Designing a nanobody against the competence protein ComEA

The chemical problem at this site was to cover exposed aromatic and aliphatic side chains while satisfying the polar groups among them. The target, competence protein ComEA from an Acidobacteriota bacterium (possibly a single domain of it), presented these on helices and an adjoining loop. The binder was a 122-residue nanobody.

Target sequence: MAANGAQGTDEEWNQILEYLDKNYSLIPVNKGDAKQLASTLDVSAATAEAIVKYRDEHGSFTAIDDLKKVPGLDPATVDARRDRFVF

Starting nanobody: QVQLVESGGGVVQAGGSLRLSCAASGSIRRPILMAWYRQAPGNVRRLVAAIIVPENKINYEDSVRGRFTISRDNAENTVSLQMNSLKPEDTAIYYCNVYANLDGSVRLLDSWGQGTQVTVSS

This is the structural model for those sequences.
């Protein structure tokens, strides 16, 4: 956030809030449906569906390493978002 | 539900000081932004100072820089605004704003207090 970013325009402040939402919203890997997971993880619908299918077949995720077992989910994507997951 | 309670407002002479406090209660999982806004009569609500908590960054409106200090207490979910060298143009209703992850919610949600009046007389 810039020193005077909110002073002059609501648009700059809205951009800051959008940044915060994008970077700090939570990713509910066990409770979220495919649509919510696609949005919060920023992944394709197919990848989100694979996550839901995996947890339906293998039980709830308990750790980040469990997420890395999902076919089609890039481990780098999981690592980049590690602080946002809710199990 | 999150409830925000502002306190510390009042009437003070120009050049004086006030300390505003805002206590956040309820099901906050993680505060992300804690901020003070103000609204003078006939004007829109404008940012005064903000803390982006995970990044430990503080921002001030230019007109208050050097005079106002925003701070937070991690343990209490409390944000404060120390206002020194007050001027008549600082007269406004001051509102606390918290943008946070709440229990049971994945999105960040904002909450606002009811405001506290600060009046600076010349």

Residues are numbered sequentially along each chain, without an antibody numbering scheme. All structures and all changes in binding came from computation, and none from experiment. Each variant was made from the running best and compared with it, and every mutation was in the nanobody.

In the starting model, the nanobody's three binding loops, CDR1, CDR2 and CDR3, together with framework Leu47, lay against target Trp13, Leu17, Tyr19, Leu20, Tyr24 and Leu26.

The first variant was Arg29Gln/Leu33Tyr/Glu55Gln. In CDR1, Arg29 had no stable contact and Leu33 rested on target Leu20, while Glu55 in CDR2 lay against target Tyr19 and Tyr24 and hydrogen-bonded to both. The variant ranked worse. It had no reliable pose, so any explanation is tentative, but neutral glutamine may have been a poorer partner for the tyrosine hydroxyls.

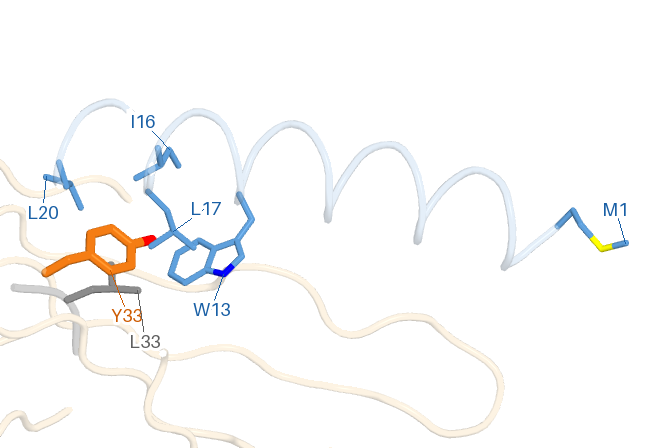
Leu33Tyr near target Trp13, Leu17 and Leu20, with the old side chain gray, the new one orange and target residues blue. Only one of the repeated predictions is pictured each time, with dashes for its possible hydrogen bonds; a bond that most other predictions lack is treated as absent in the text.

Arg29Glu/Arg30Lys/Leu108Phe changed peripheral positions: Arg30 in CDR1 grazed target Asp83, and neither Arg29 nor Leu108 in CDR3 held a contact. The predicted effect was negative. The complex could not be modelled with confidence, and the sparse earlier contacts did not explain the loss.

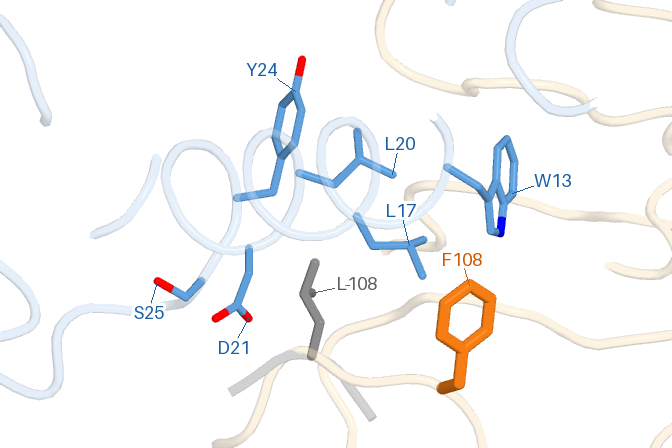
Leu108Phe, laid onto the earlier pose, near target Leu20, Asp21 and Tyr24.

In Ile52Tyr/Asn101Ile/Leu108Ala, Ile52 of CDR2 had covered target Leu20, and Asn101 of CDR3 had touched target Leu26 and hydrogen-bonded to the Tyr24 backbone. Leu108 had been free. The modelled interaction got weaker, with no dependable pose. Isoleucine cannot make that side-chain hydrogen bond, and tyrosine may have been too large at 52.

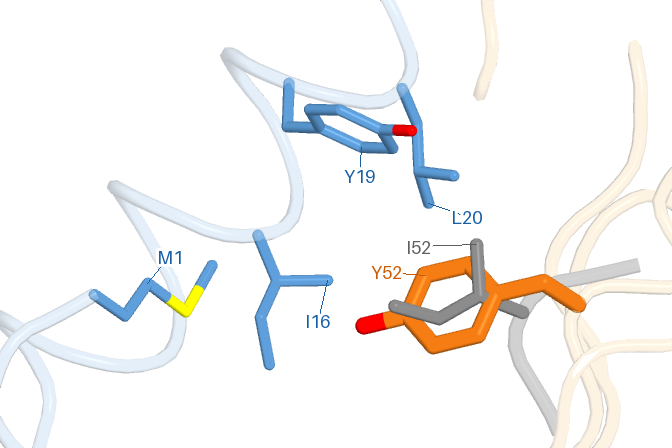
Ile52Tyr near target Ile16, Tyr19 and Leu20.

Arg29Trp/Arg30Trp/Ser105His put aromatic rings in CDR1 and CDR3, where the only contact had been Arg30 brushing target Asp83. This combination ranked worse and left the placement uncertain. The contacts offered no clear cause.

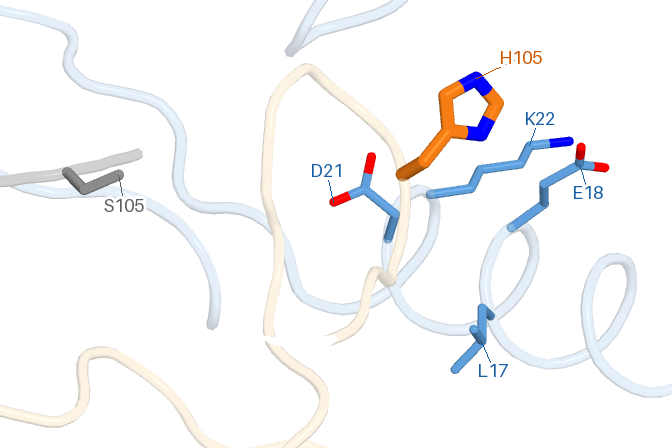
Ser105His, laid onto the earlier pose, near target Glu18, Asp21 and Lys22.

Leu33Ile/Tyr99Asn/Asn101Val altered the residues lying on target Leu20, Leu17 and Leu26, respectively, with Asn101 also bonded to the target backbone. Predicted binding weakened, and no convincing pose emerged. Losing the broad Tyr99 ring from CDR3 could have uncovered nonpolar surface, though the other mutations may have mattered as much.

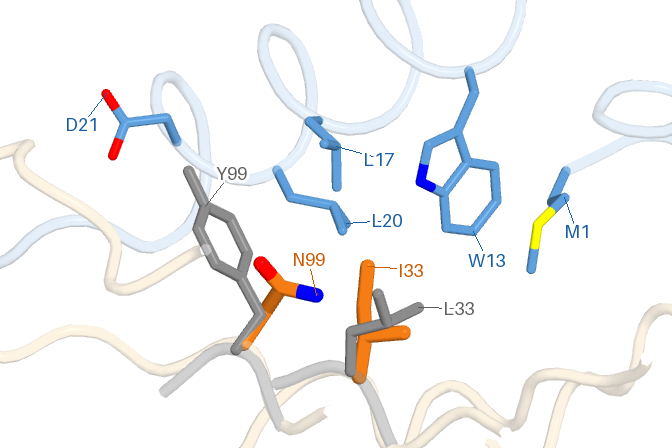
Leu33Ile and Tyr99Asn, laid onto the earlier pose, near target Leu17, Leu20 and Asp21.

Asp103Trp replaced a CDR3 aspartate that had no lasting contact with the target. The predicted effect was positive, and this became the running best. The pose shifted, yet the tryptophan made no stable contact either. The benefit may have been indirect, through the shape of the loop or the removal of a negative charge near an acidic stretch of the target.

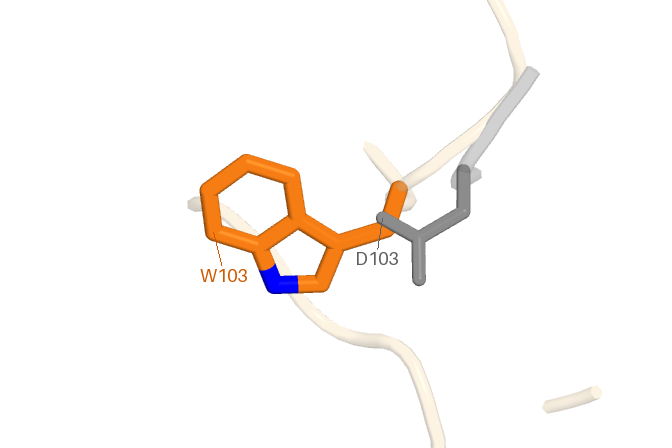
Asp103Trp, with no target residue close enough to draw.

Next came Arg29Gly/Pro54Glu/Tyr99Trp. Arg29 now skimmed target Leu26 and Val86, Pro54 in CDR2 sat on target Tyr24, and Tyr99 covered target Leu17 and Leu20 while hydrogen-bonding to Asp21. The variant ranked far worse and had no trustworthy pose. Proline suits an aromatic face better than glutamate does, and tryptophan lacks the tyrosine hydroxyl, so either change could have contributed.

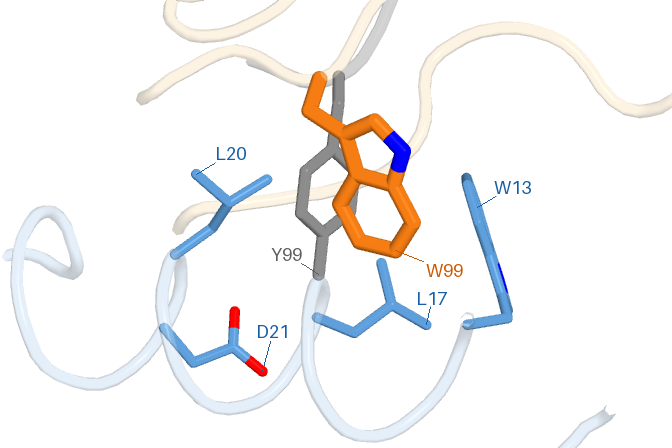
Tyr99Trp, laid onto the earlier pose, near target Leu17, Leu20 and Asp21.

Arg29Lys/Leu33Ile/Glu55Asn was chemically more conservative. Arg29 had only its glancing contacts, Leu33 spanned target Trp13 and Leu20, and Glu55 held target Tyr19 and Tyr24. The modelled interaction became much weaker, without a well-defined pose. Asparagine may have been too short to reach both tyrosines, and isoleucine, which branches nearer the backbone, may have fitted poorly.

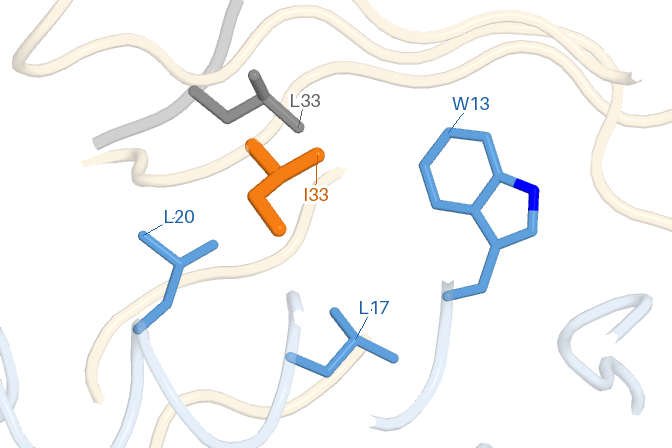
Leu33Ile near target Trp13, Leu17 and Leu20.

Gly104Trp added a large ring at a CDR3 position that had no steady contact. The ranking was essentially unchanged, and the running best was kept. The tryptophan also found no regular partner on the target, consistent with its neutral effect.

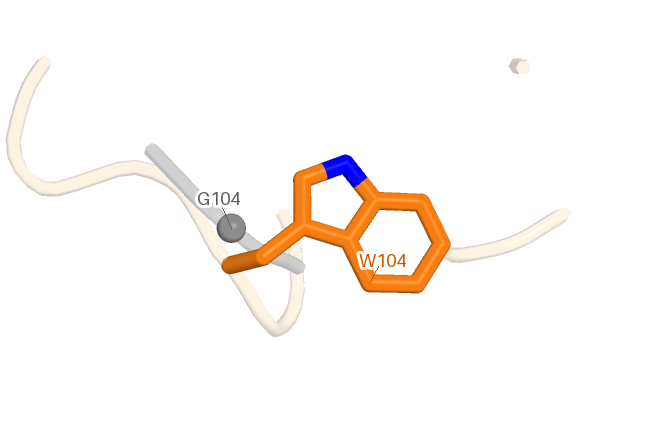
Gly104Trp, with no target residue within drawing range.

Ile32Val/Pro54Val/Asn101Phe changed residues surrounding target Tyr24. Ile32 in CDR1 touched that ring and target Leu20, Pro54 lay on the ring, and Asn101 bonded to its backbone beside target Leu26. The predicted effect was strongly negative, and the pose was unresolved. Reduced packing at 32 and 54, or excess bulk at 101, might have been responsible.

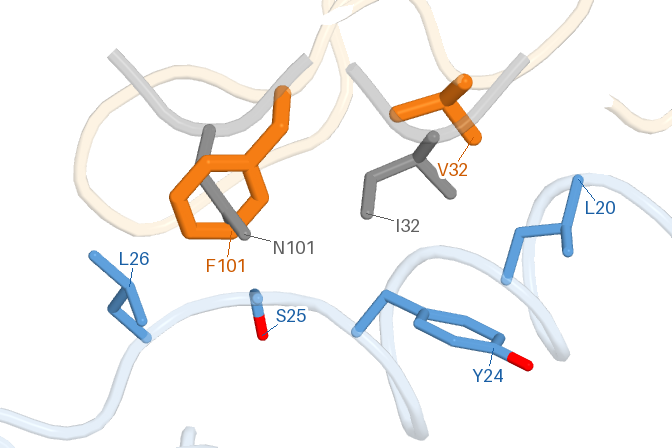
Asn101Phe and Ile32Val near target Leu20, Tyr24 and Leu26.

In Pro31Ile/Gly104Trp/Ser105Arg, neither Pro31 of CDR1 nor Gly104 had held a contact, and Ser105 had just reached target Leu26. The variant ranked better, and all three mutations were carried forward. Ile31 and Trp104 had no stable contacts and Arg105 only grazed Leu26, although nanobody Asn59 gained packing on target Trp13. Since Gly104Trp alone had been neutral, the gain presumably needed at least one of the other mutations, but the contacts explained little.

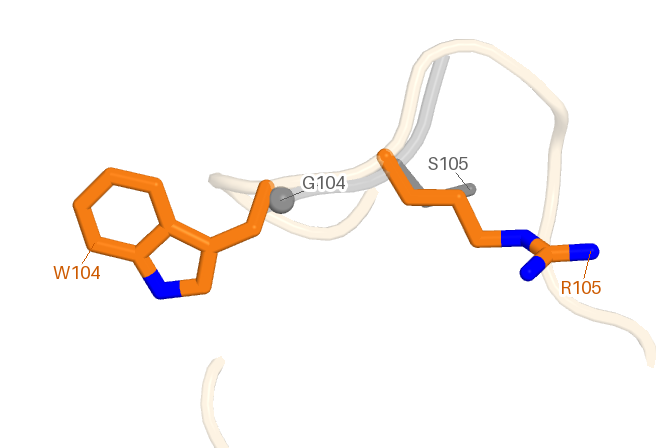
Ser105Arg and Gly104Trp, with no target residue near enough to show.

Arg29Lys/Asn59Ile/Leu108Arg followed. By then Arg29 rested on target Leu26, Asn59 in CDR2 on target Trp13, and Leu108 on target Leu20, Asp21 and Tyr24. The modelled interaction got much stronger, making this the running best. In a shifted pose, Lys29 and Arg108 had no steady contacts, while Ile59 met target Ile16, a good nonpolar match. Nanobody Ile52 gained target Leu20, Tyr99 gained target Trp13, and Leu102 formed a backbone hydrogen bond with target Leu26. Hydrogen bonds from nanobody Tyr37, Asn101 and Val106 to target Trp13, Tyr24 and Leu26, respectively, were lost. The rearrangement probably mattered, but no single mutation could be credited.

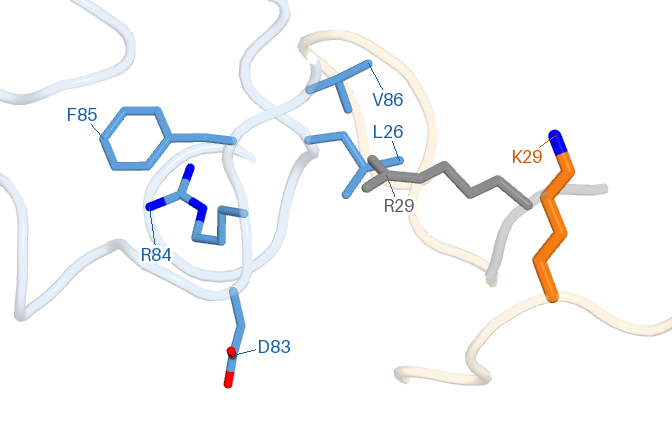
Arg29Lys near target Leu26, Asp83 and Val86.

Glu55Asn/Trp104Asp/Val106Lys involved residues that were all engaged in this pose. Glu55 held target Tyr19 and Tyr24. Trp104 made a backbone hydrogen bond with target Leu26 and lay against Pro28, Lys31, Gly32, Gln36, Leu37 and Thr40. Val106 covered target Leu20 and Tyr24, with its backbone bonded to Asp21. The variant ranked far worse and could not be placed reliably. Charged side chains at 104 and 106 likely suited these packing roles poorly, and the shorter residue at 55 may have added to the loss.

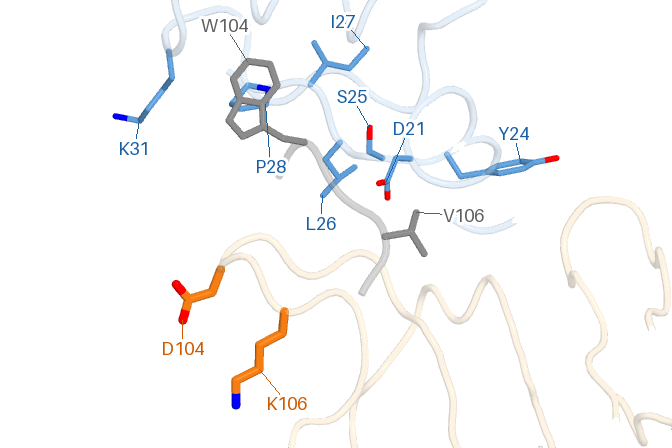
Trp104Asp and Val106Lys, laid onto the earlier pose, near target Asp21, Tyr24, Leu26 and Pro28.

Ile58Thr changed a CDR2 residue with no persistent target contact. The predicted effect was negligible, and the mutation was not kept. Threonine made no stable contact either, suggesting that this position lay outside the working interface.

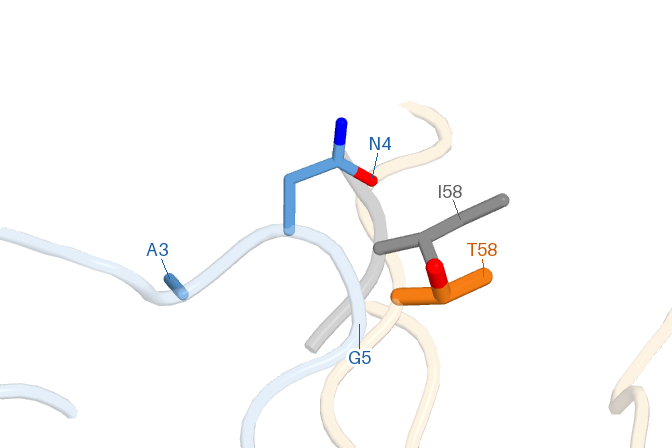
Ile58Thr near target Ala3, Asn4 and Gly5.

Asn101Trp enlarged a residue that now simply rested on target Leu26. Predicted binding became much weaker. The tryptophan touched target Tyr24, Ser25 and Leu26 and hydrogen-bonded to the Tyr24 backbone, but the pose moved. Nanobody Ile32 and Ile52 both left target Leu20, Ile52 turned to target Tyr19, and Leu102 lost its backbone bond. The ring apparently gained local contacts at the expense of the overall fit.

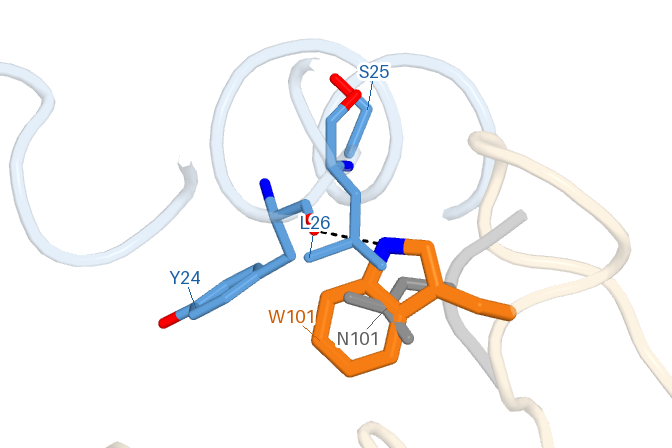
Asn101Trp near target Tyr24, Ser25 and Leu26, with the old binder laid onto the new pose.

Ile52Leu moved a branch in the side chain that covered target Leu20. The variant ranked far worse. Leu52 met target Tyr24 instead, and in the altered pose nanobody Leu33 and Leu47 lost target Trp13 while Glu55 lost its bond to target Tyr19. New hydrogen bonds from nanobody Arg30 to the target Tyr24 backbone and from Tyr37 to target Trp13 did not compensate. Because the two isomers are similarly hydrophobic, shape was the likely issue.

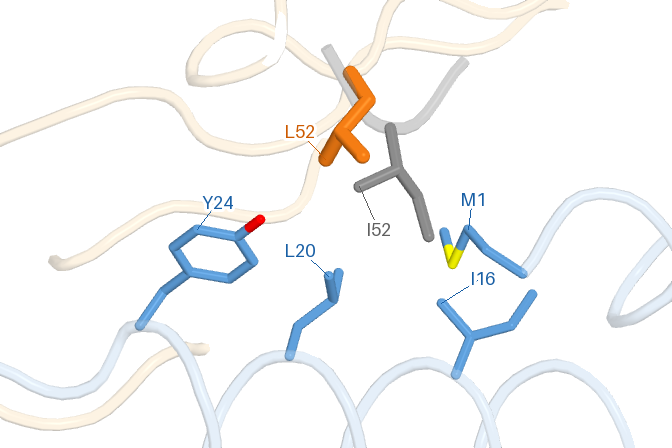
Ile52Leu near target Ile16, Leu20 and Tyr24.

Ile32Thr/Leu33Tyr/Ile59Val altered the nonpolar cover: Ile32 on target Leu20 and Tyr24, Leu33 on Trp13 and Leu20, and Ile59 on Ile16. The predicted effect was sharply negative. Thr32 only brushed its former partners, Tyr33 lay on target Ile16 and Leu20, and Val59 lost steady contact. As the pose shifted, nanobody Tyr37 and Arg45 replaced Leu47 and Tyr99 on target Trp13, and Tyr99 replaced Ile52 on target Leu20. Shrinking two side chains while enlarging another probably spoiled the fit to the helix.

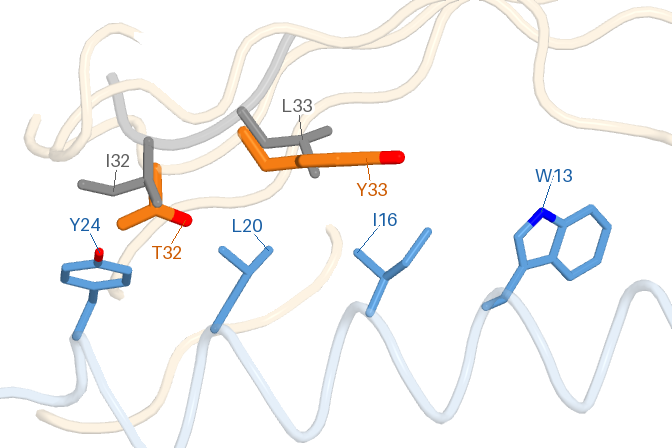
Leu33Tyr and Ile32Thr near target Trp13, Ile16, Leu20 and Tyr24.

In Glu55Asp/Leu102Ile/Trp103Tyr, Glu55 had bridged target Tyr19 and Tyr24, Leu102 had paired its backbone with target Leu26, and Trp103 had covered target Leu26, Pro28 and Lys31. The modelled interaction weakened greatly. Asp55 bonded only to Tyr24, Ile102 lost its contact, and Tyr103 merely skimmed Leu26. Nanobody Ile32 left target Leu20, and Trp104 traded target Gly32 and Leu37 for Leu26, although Asn101 regained its bond to the target Tyr24 backbone. Shorter reach at 55 and a less well seated CDR3 were plausible causes.

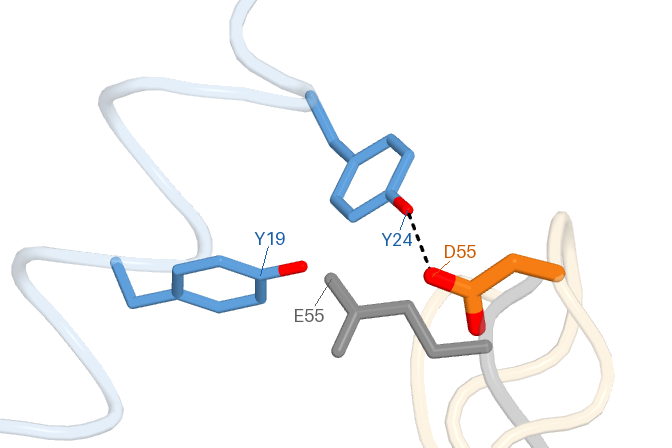
Glu55Asp near target Tyr19 and Tyr24.

Ala50Met/Ile59Leu/Leu102Met changed Ala50 in CDR2, which touched target Trp13, along with Ile59 on target Ile16 and Leu102, backbone-bonded to target Leu26. The variant ranked far worse. Met50 still touched Trp13 and Leu59 reached both Trp13 and Ile16, but Met102 had no stable contact. The pose moved, taking nanobody Leu33 and Tyr99 off target Trp13 and Trp103 off target Leu26, while Asn101 again bonded to the target Tyr24 backbone. Crowding around Trp13 may have displaced the binder, though the mutations were not tested separately.

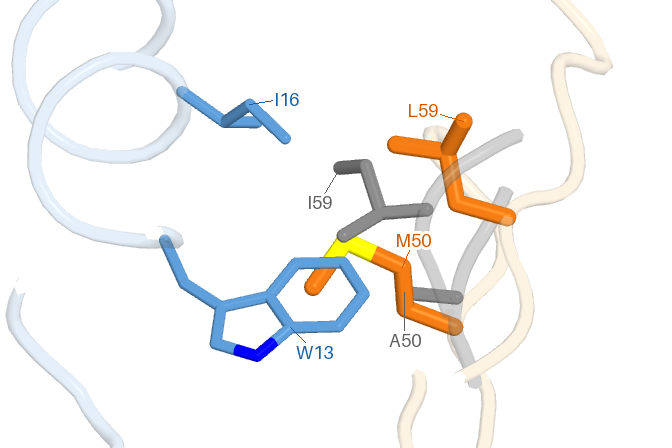
Ile59Leu and Ala50Met near target Trp13 and Ile16.

The best design overall was Arg29Lys/Pro31Ile/Asn59Ile/Asp103Trp/Gly104Trp/Ser105Arg/Leu108Arg. It ranked far better than the start, and its interface was predicted with confidence.

Final nanobody: QVQLVESGGGVVQAGGSLRLSCAASGSIKRIILMAWYRQAPGNVRRLVAAIIVPENKIIYEDSVRGRFTISRDNAENTVSLQMNSLKPEDTAIYYCNVYANLWWRVRRLDSWGQGTQVTVSS

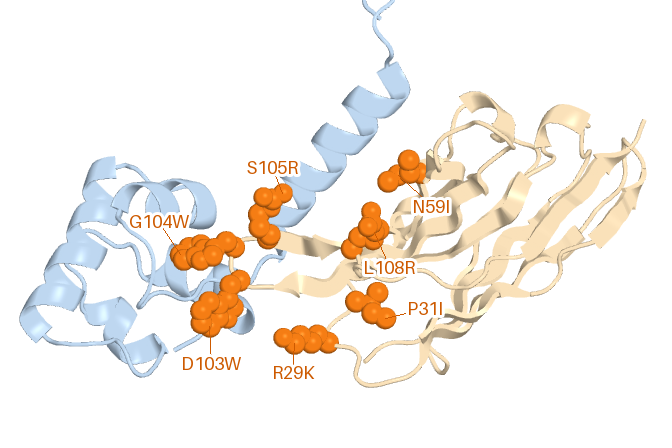
The final complex, with the target pale blue, the binder pale orange and side chains that differ from the start as orange spheres.

The predictions favored a closely fitted nonpolar surface over target Trp13, Ile16, Leu17, Leu20 and Tyr24. The nanobody supplied it with aliphatic Ile32, Leu33, Leu47, Ile52, Ile59 and Val106, a small Ala50, and the rings of Pro54 and Tyr99. At the polar edge, the models favored Glu55, long enough to reach both target Tyr19 and Tyr24, and placed Arg105 in a salt bridge with target Asp21. Along the target loop, they favored a compact Asn101, backbone hydrogen bonds from Leu102 and Trp104 to target Leu26, and tryptophans at 103 and 104 around target Pro28 and Lys31. Those rings made their contacts only once the pose had rearranged.

The clearest changes to avoid, by these predictions, were tryptophan at 101 and even leucine at 52, each very costly alone. Shortening or neutralizing Glu55, reshaping Ile32 or Leu33, and replacing Leu102 also accompanied losses, though only in combinations. This target appeared to want side chains of the right shape and reach, and added bulk did poorly where it displaced existing packing.